Client: The target is a cytotoxic translational repressor from a Desulfitobacterium toxin-antitoxin stability system: MNEFQKEGECVYLVLMTKTADRELNKLPSDIRHKIESSILGLKTWQGNIIKLSGTKNEYRLREGKYRVLFILENGTLYIAGIDDRKDVYRKRG

The starting nanobody is: QVQLQESGGGLVQAGGSLRLSCAVSGIPVTRLLVYWYRQAPGKQRELVAIILPDGSTRYADSAKGRFTISRDNTKNTVYLQMDNLKPEDTAVYYCNASTLYAEYWGQGTQVTVSS

Co-folded model of the target and the binder:
Amino acid sequence: MNEFQKEGECVYLVLMTKTADRELNKLPSDIRHKIESSILGLKTWQGNIIKLSGTKNEYRLREGKYRVLFILENGTLYIAGIDDRKDVYRKRG
Amino acid sequence: QVQLQESGGGLVQAGGSLRLSCAVSGIPVTRLLVYWYRQAPGKQRELVAIILPDGSTRYADSAKGRFTISRDNTKNTVYLQMDNLKPEDTAVYYCNASTLYAEYWGQGTQVTVSS
Repeated sequence: MNEFQKEGECVYLVLMTKTADRELNKLPSDIRHKIESSILGLKTWQGNIIKLSGTKNEYRLREGKYRVLFILENGTLYIAGIDDRKDVYRKRG
Repeated sequence: QVQLQESGGGLVQAGGSLRLSCAVSGIPVTRLLVYWYRQAPGKQRELVAIILPDGSTRYADSAKGRFTISRDNTKNTVYLQMDNLKPEDTAVYYCNASTLYAEYWGQGTQVTVSS
């Protein structure tokens, strides 16, 4: 439960999905640890966070060339996946 | 095996200072999100300060300007420097640490501030 109403004093619960955990474990250890640290920062809403247009509660966290997709529901952040920039090329947009 | 051990509590006069320590074993402290909480008798546990893996910090309003959270990576220890202490700071102080997969608590250290 979050008793704070001010930015930076809010602490979120962060849960890794099996898909995100699997994708993270495929990465070299130095990169994996950097992304893990960035994901932990989401507990205090820290990082390069972008809300996805056209969604109610979907966001991306950028760490270098990687993007962490997460969903905010009821004070919990669900880490849905970890992508690199090759998905941007596929979209041609 | 990750373990947290708090120390540095005690009795101090109002206006005085204390430094609490949270010694971490089993994992580098730079892999952890570390919190200090406190709980006064009859009150809810409240968040005091946070240090993130990258070293950035956050503070509750009650702690801003008086308390400083910091970390010594060679000693694998997180500190809470508490200055200009007031009787309302009297509480048991706990360190709490998180990875993506687990959360750990220390046993707590008592801080008592007399007028």

Where do they meet?

Consultant: The site covers target helix residues Asp21, His33, Glu36, Ser37, Ile39, Leu40, Lys43 and Thr44, along with Met16 on a strand and Val11 and Gln46 in loops. Numbering is sequential along each chain, with no antibody scheme. All structures and binding effects here are computed, and none has been tested experimentally.

Client: The first candidate gives the binder phenylalanine in place of Leu52 in CDR2 and asparagine in place of Tyr101 in CDR3. What happens?

Consultant: Leu52 rests against target Gln46, and Tyr101 hydrogen-bonds to target Asp21. The pair is predicted to impair binding greatly. No reliable pose emerges, so the cause is unclear, and the starting sequence remains the working design.

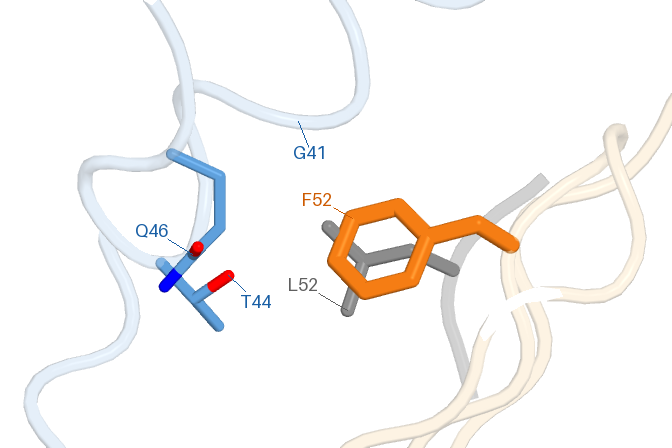
Phenylalanine in place of Leu52 near target Gly41, Thr44 and Gln46, with the old side chain gray, the new one orange and target residues blue. In every panel, a dashed line is a polar contact in that particular model; the text counts only contacts that most of the models share.

Client: What about lysine in place of Arg58 in CDR2 and aspartate in place of Ser98 in CDR3?

Consultant: Arg58 only grazes target Gly8 and Gln46, as Ser98 does target Leu40 and Lys43. This candidate is predicted to bind far better and becomes the working design. Lys58 lies against target Thr44, while Asp98 forms a salt bridge with target Lys43. That charge pairing plausibly helps, though neither substitution is assessed alone.

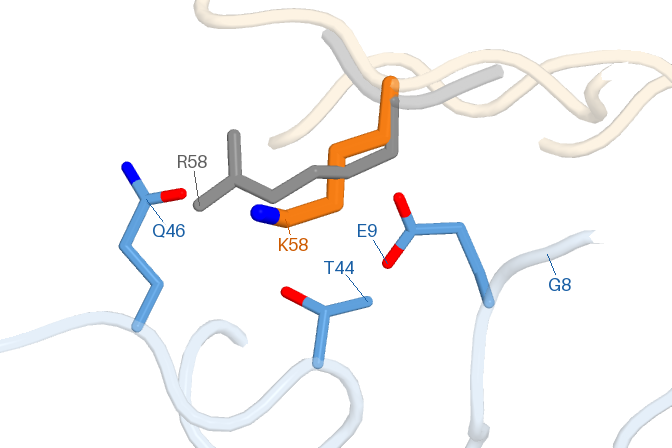
Lysine in place of Arg58, near target Gly8, Glu9, Thr44 and Gln46.

Client: And valine in place of Pro53, in CDR2?

Consultant: Pro53 sits against target Ser37 and Leu40. The substitution is predicted to impair binding severely. Valine keeps those contacts, but binder Ser56 loses its hydrogen bond to target Gln46. Proline's rigid ring may hold the loop in shape.

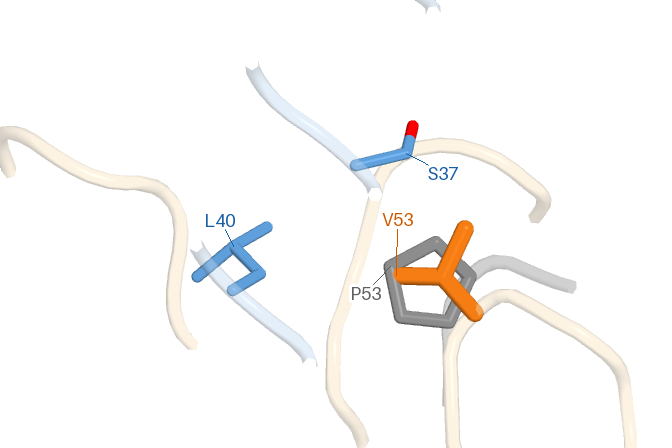
Valine in place of Pro53, beside target Ser37 and Leu40.

Client: How does tyrosine in place of Leu33, in CDR1, fare?

Consultant: Leu33 leans on target Lys43. With tyrosine, the nanobody is predicted to bind much worse, and its placement becomes uncertain. The long, hydroxyl-tipped ring may fit poorly against the helix.

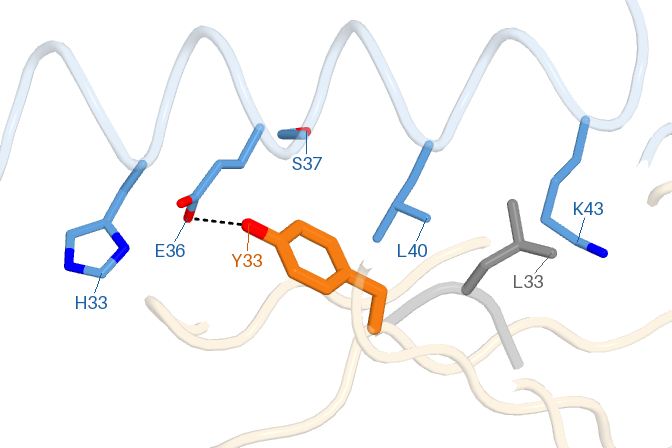
Tyrosine in place of binder Leu33, near target Ser37, Leu40 and Lys43.

Client: Suppose we have serine in place of both Thr30 and Arg31 in CDR1, and asparagine in place of Thr99 in CDR3.

Consultant: Arg31 hydrogen-bonds to target His33, while Thr30 and Thr99 just brush target Ser37 and Leu40, respectively. The set is predicted to impair binding greatly. Ser31 misses that histidine, the binder shifts, and its Tyr101 trades target Asp21 for Glu36. Arginine's reach may anchor this edge.

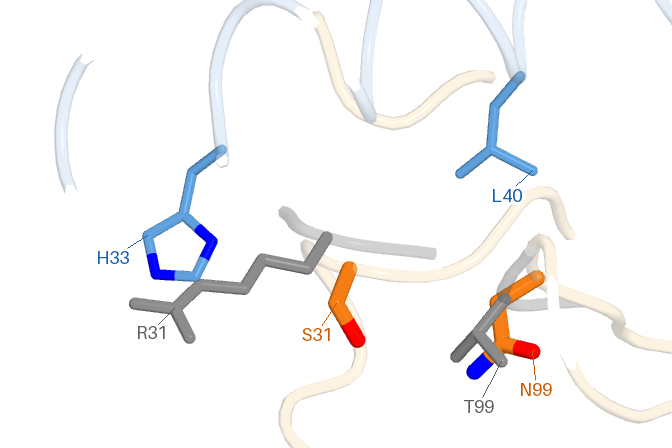
Serine in place of Arg31 and asparagine in place of Thr99, with target His33 and Leu40.

Client: What of aspartate in place of Ser56 in CDR2, with tyrosine in place of Asp98?

Consultant: Ser56 hydrogen-bonds to target Gln46, and Asp98 pairs with target Lys43. The result is predicted to bind far worse. There is no dependable pose to inspect, but neutral tyrosine cannot preserve a salt bridge.

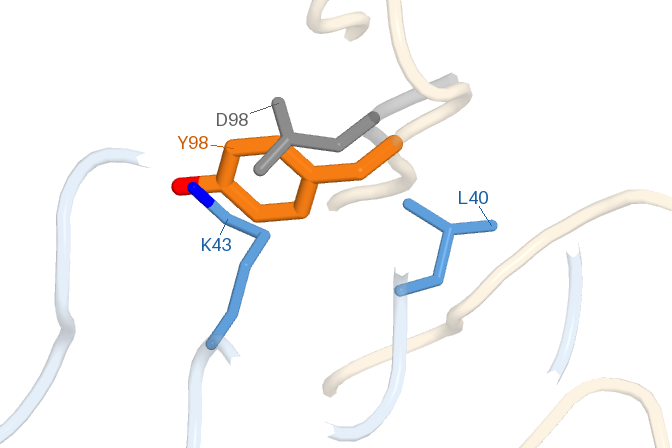
Tyrosine in place of Asp98, beside target Leu40 and Lys43.

Client: And asparagine in place of Arg31, plus isoleucine in place of Leu52?

Consultant: The old residues contact target His33 and Gln46, respectively. Replacing them is predicted to impair binding sharply, leaving no well-defined complex. Shorter reach at 31 or branching near the backbone at 52 could contribute.

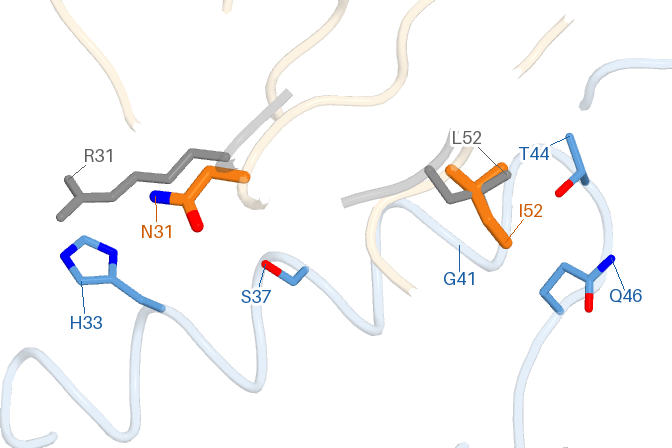
Isoleucine in place of Leu52 and asparagine in place of Arg31, near target His33, Thr44 and Gln46.

Client: How about phenylalanine in place of Tyr35 in CDR1 and methionine in place of Leu100 in CDR3?

Consultant: Tyr35 touches target Val11, and Leu100 nestles among target Met16, Glu36, Ile39 and Leu40. This candidate is predicted to bind much worse. Both new residues keep those partners, although binder Tyr101 loses a contact it has with target Met16 in the working design. The contacts hardly explain so large a drop.

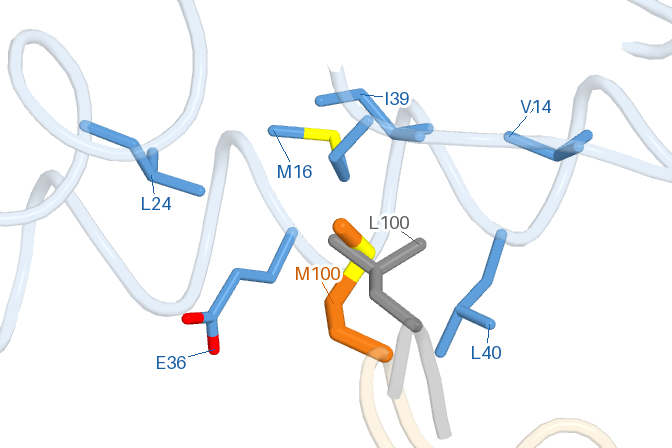
Methionine in place of Leu100, among target Met16, Glu36, Ile39 and Leu40.

Client: What if methionine in place of Leu100 comes with lysine in place of Tyr101?

Consultant: Leu100 occupies that mostly hydrophobic patch, and Tyr101 contacts target Met16 and Asp21. The combination is predicted to impair binding greatly. Methionine stays in the patch, but lysine finds no lasting partner, despite the aspartate nearby. Losing tyrosine's ring and hydroxyl may matter, though methionine could share the blame.

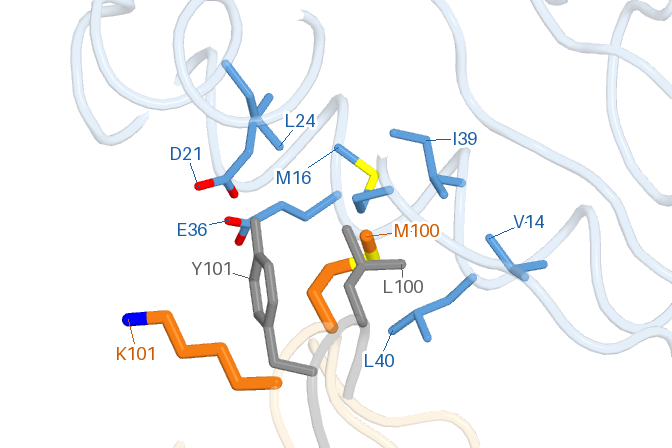
Methionine in place of Leu100 and lysine in place of Tyr101, near target Met16, Asp21 and Leu40.

Client: What does tryptophan in place of Leu33 do?

Consultant: It replaces the leucine lying against target Lys43, and is predicted to impair binding severely. As with tyrosine, no trustworthy pose results, suggesting limited room for the largest rings.

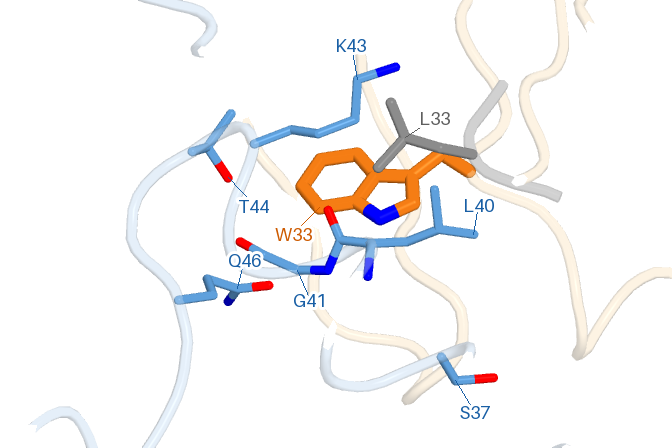
Tryptophan in place of Leu33, near target Leu40, Lys43 and Thr44.

Client: Consider glutamine in place of Tyr35 and asparagine in place of Lys58.

Consultant: Tyr35 meets target Val11, and Lys58 meets target Thr44. This version is predicted to bind far worse, with no settled orientation. Smaller polar side chains may give up useful packing at either position.

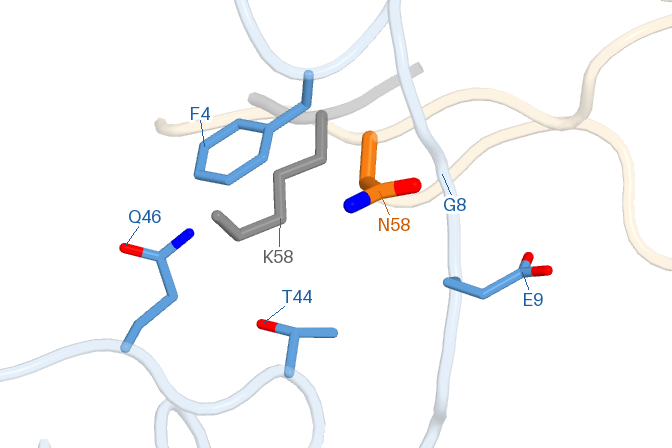
Asparagine in place of Lys58, near target Glu9, Thr44 and Gln46.

Client: And lysine in place of Leu52, with threonine in place of Tyr59 in CDR2?

Consultant: Leu52 touches target Gln46, whereas Tyr59 has no consistent partner. The pair is predicted to impair binding heavily. Lys52 still reaches that glutamine and Thr59 stays unengaged, but binder Lys58 leaves target Thr44, and framework Asp61 approaches target Glu7. Repulsion between like charges may contribute.

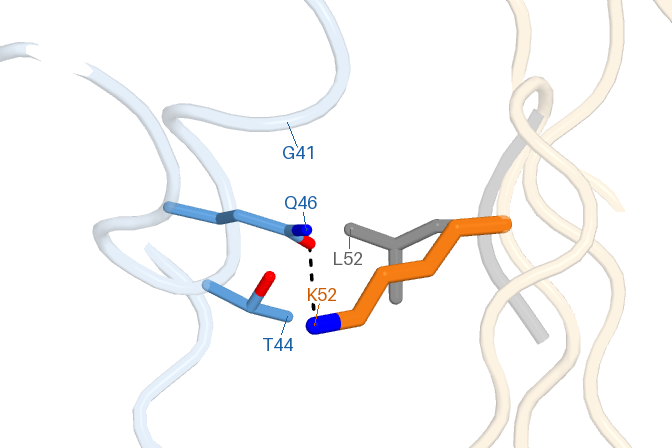
Lysine in place of Leu52, beside target Gly41, Thr44 and Gln46.

Client: What follows from serine in place of Arg31, isoleucine in place of Tyr35 and threonine in place of Ser56?

Consultant: The originals engage target His33, Val11 and Gln46, respectively. The candidate is predicted to bind much worse. Only Ile35 keeps its partner, and binder Tyr101 stops resting on target Met16 and Asp21, though it gains a hydrogen bond to Glu36. The lost hydrogen bonds at 31 and 56 are plausible causes.

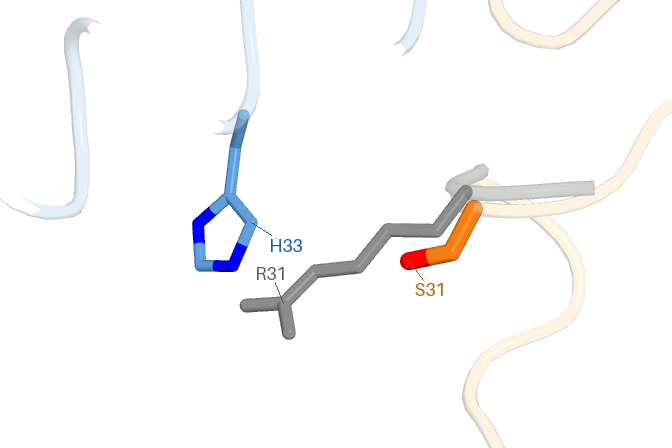
Serine in place of Arg31, with target His33.

Client: Take glutamine in place of Arg31, valine in place of Tyr35 and aspartate in place of Ile50 in CDR2.

Consultant: Arg31 bonds to target His33, Tyr35 touches target Val11, and Ile50 now only skims target Val11 and Thr44. Together these substitutions are predicted to impair binding. Asp50 hydrogen-bonds to target Thr44 and Gln46, but the pose moves, and binder positions 31, 35, 56 and 58 lose their previous contacts. The gains apparently fail to cover the losses.

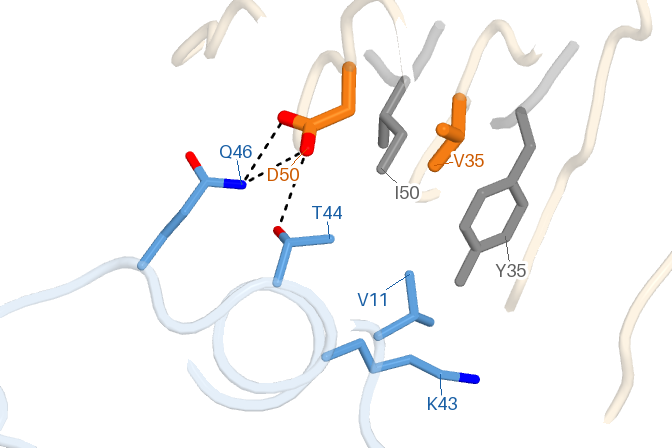
Aspartate in place of Ile50 and valine in place of Tyr35, near target Val11, Thr44 and Gln46.

Client: How about histidine in place of Leu52?

Consultant: Leucine rests on target Gln46 without hydrogen bonding. Histidine is predicted to improve binding and joins the working design. It keeps that contact and hydrogen-bonds to target Thr44 and Gln46, although binder Tyr101 slips off target Met16. A compact ring that can donate and accept hydrogen bonds probably suits this polar spot.

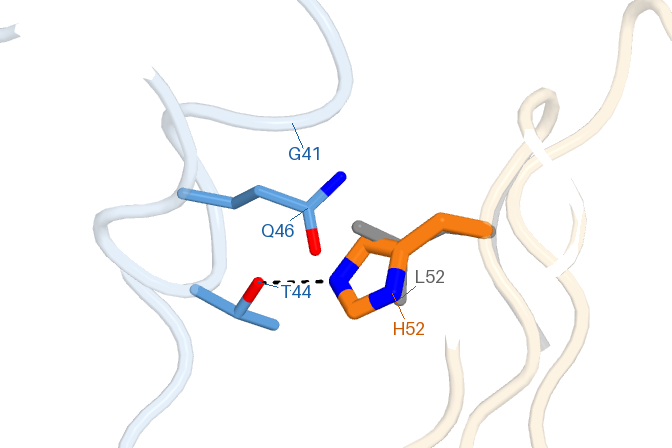
Histidine in place of Leu52, beside target Gly41, Thr44 and Gln46.

Client: And glutamine in place of Leu33, with isoleucine in place of Thr99?

Consultant: Leu33 contacts target Lys43, and Thr99 grazes target Leu40. This candidate is predicted to bind far worse. Gln33 hydrogen-bonds to the backbone of target Leu40 and Ile99 remains peripheral, but binder His52 and Asp54 both lose hydrogen bonds to target Gln46. Disturbing CDR2 may outweigh the new contacts.

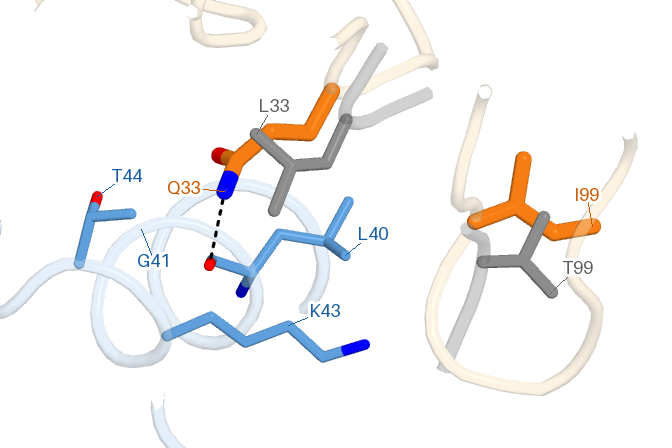
Glutamine in place of Leu33 and isoleucine in place of Thr99, near target Leu40 and Lys43.

Client: What about phenylalanine in place of Leu33, glycine in place of Asp54 and tyrosine in place of Ser56?

Consultant: Leu33 lies against target Lys43, while Asp54 and Ser56 hydrogen-bond to target Gln46. The trio is predicted to impair binding. Phe33 fits against target Leu40 and Lys43, and Tyr56 keeps a bond to Gln46, but binder positions 52 and 54 lose theirs. A thinner polar network or a looser loop may be responsible.

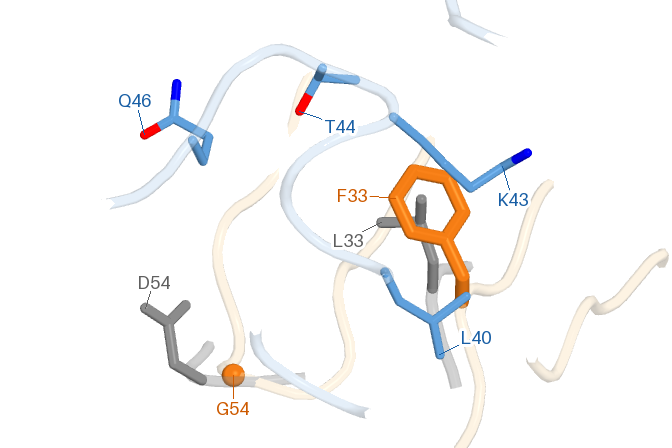
Phenylalanine in place of Leu33 and glycine in place of Asp54, near target Leu40, Lys43 and Gln46.

Client: Suppose it is phenylalanine in place of Arg31, leucine in place of Pro53 and valine in place of Ser56.

Consultant: On the target, Arg31 bonds to His33, Pro53 touches Ser37 and Leu40, and Ser56 bonds to Gln46. The nanobody is predicted to bind much worse. Leu53 retains its contacts, but Phe31 misses the histidine, and CDR2 loses its hydrogen bonds to target Gln46. Nonpolar replacements seem poorly matched to these polar partners, and losing proline may add to the cost.

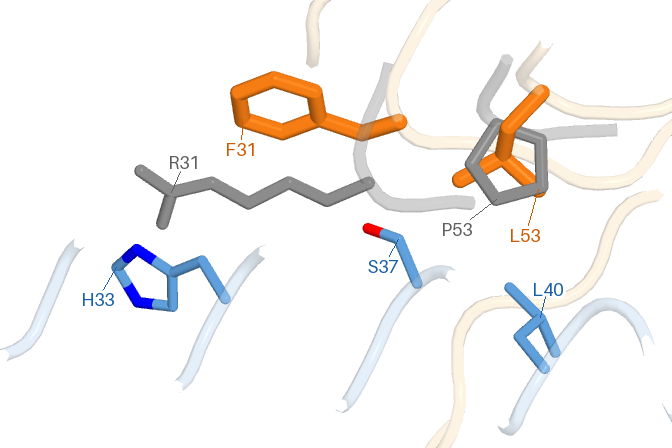
Leucine in place of Pro53 and phenylalanine in place of Arg31, with target His33, Ser37 and Leu40.

Client: And asparagine in place of Thr30, valine in place of Leu100 and glutamine in place of Glu103 in CDR3?

Consultant: Thr30 brushes target Ser37, Leu100 sits among target Met16, Glu36, Ile39 and Leu40, and Glu103 has no stable contact. This candidate is predicted to bind better and becomes the working design. Each new residue behaves much like the old one. Elsewhere, binder Leu33, His52 and Tyr101 gain packing against target Leu40, Thr44 and Met16, respectively, while framework Leu47 leaves target Glu9. The smaller valine may let its neighbors settle closer, but no single substitution can take the credit.

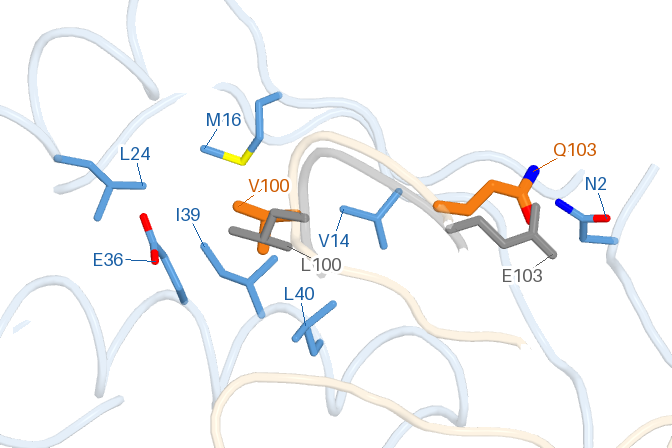
Valine in place of Leu100 and glutamine in place of Glu103, with target Met16, Glu36, Ile39 and Leu40.

Client: Which design comes out best overall?

Consultant: The one carrying Asn30, His52, Lys58, Asp98, Val100 and Gln103. It has a confidently modeled interface and is predicted to bind far better than the start: QVQLQESGGGLVQAGGSLRLSCAVSGIPVNRLLVYWYRQAPGKQRELVAIIHPDGSTKYADSAKGRFTISRDNTKNTVYLQMDNLKPEDTAVYYCNADTVYAQYWGQGTQVTVSS

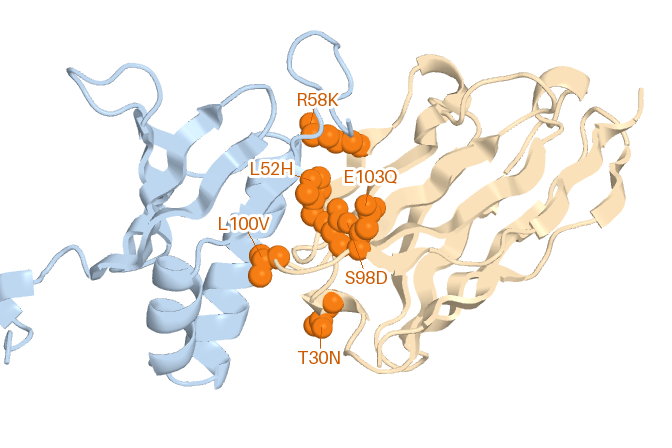
The whole final complex, with the target pale blue, the binder pale orange and side chains that differ from the start as orange spheres.

Client: So what does this target want from a binder?

Consultant: In CDR3, the predictions favor an acidic residue at 98 facing target Lys43, a compact hydrophobic residue at 100 against target Met16, Ile39 and Leu40, and tyrosine at 101 reaching target Asp21. In CDR2, they favor proline at 53 against the helix, with His52, Ser56 and Lys58 gathered around target Thr44 and Gln46. In CDR1, they favor keeping Arg31 for target His33, Leu33 for target Leu40 and Lys43, and Tyr35 for target Val11.

They disfavor tyrosine or tryptophan at binder position 33, valine at 53, and combinations that remove Arg31 or strip hydrogen bonds from target Gln46, even when new bonds form elsewhere. The evidence is most direct at 33, 52 and 53, where substitutions appear alone; the other preferences are inferred from grouped changes.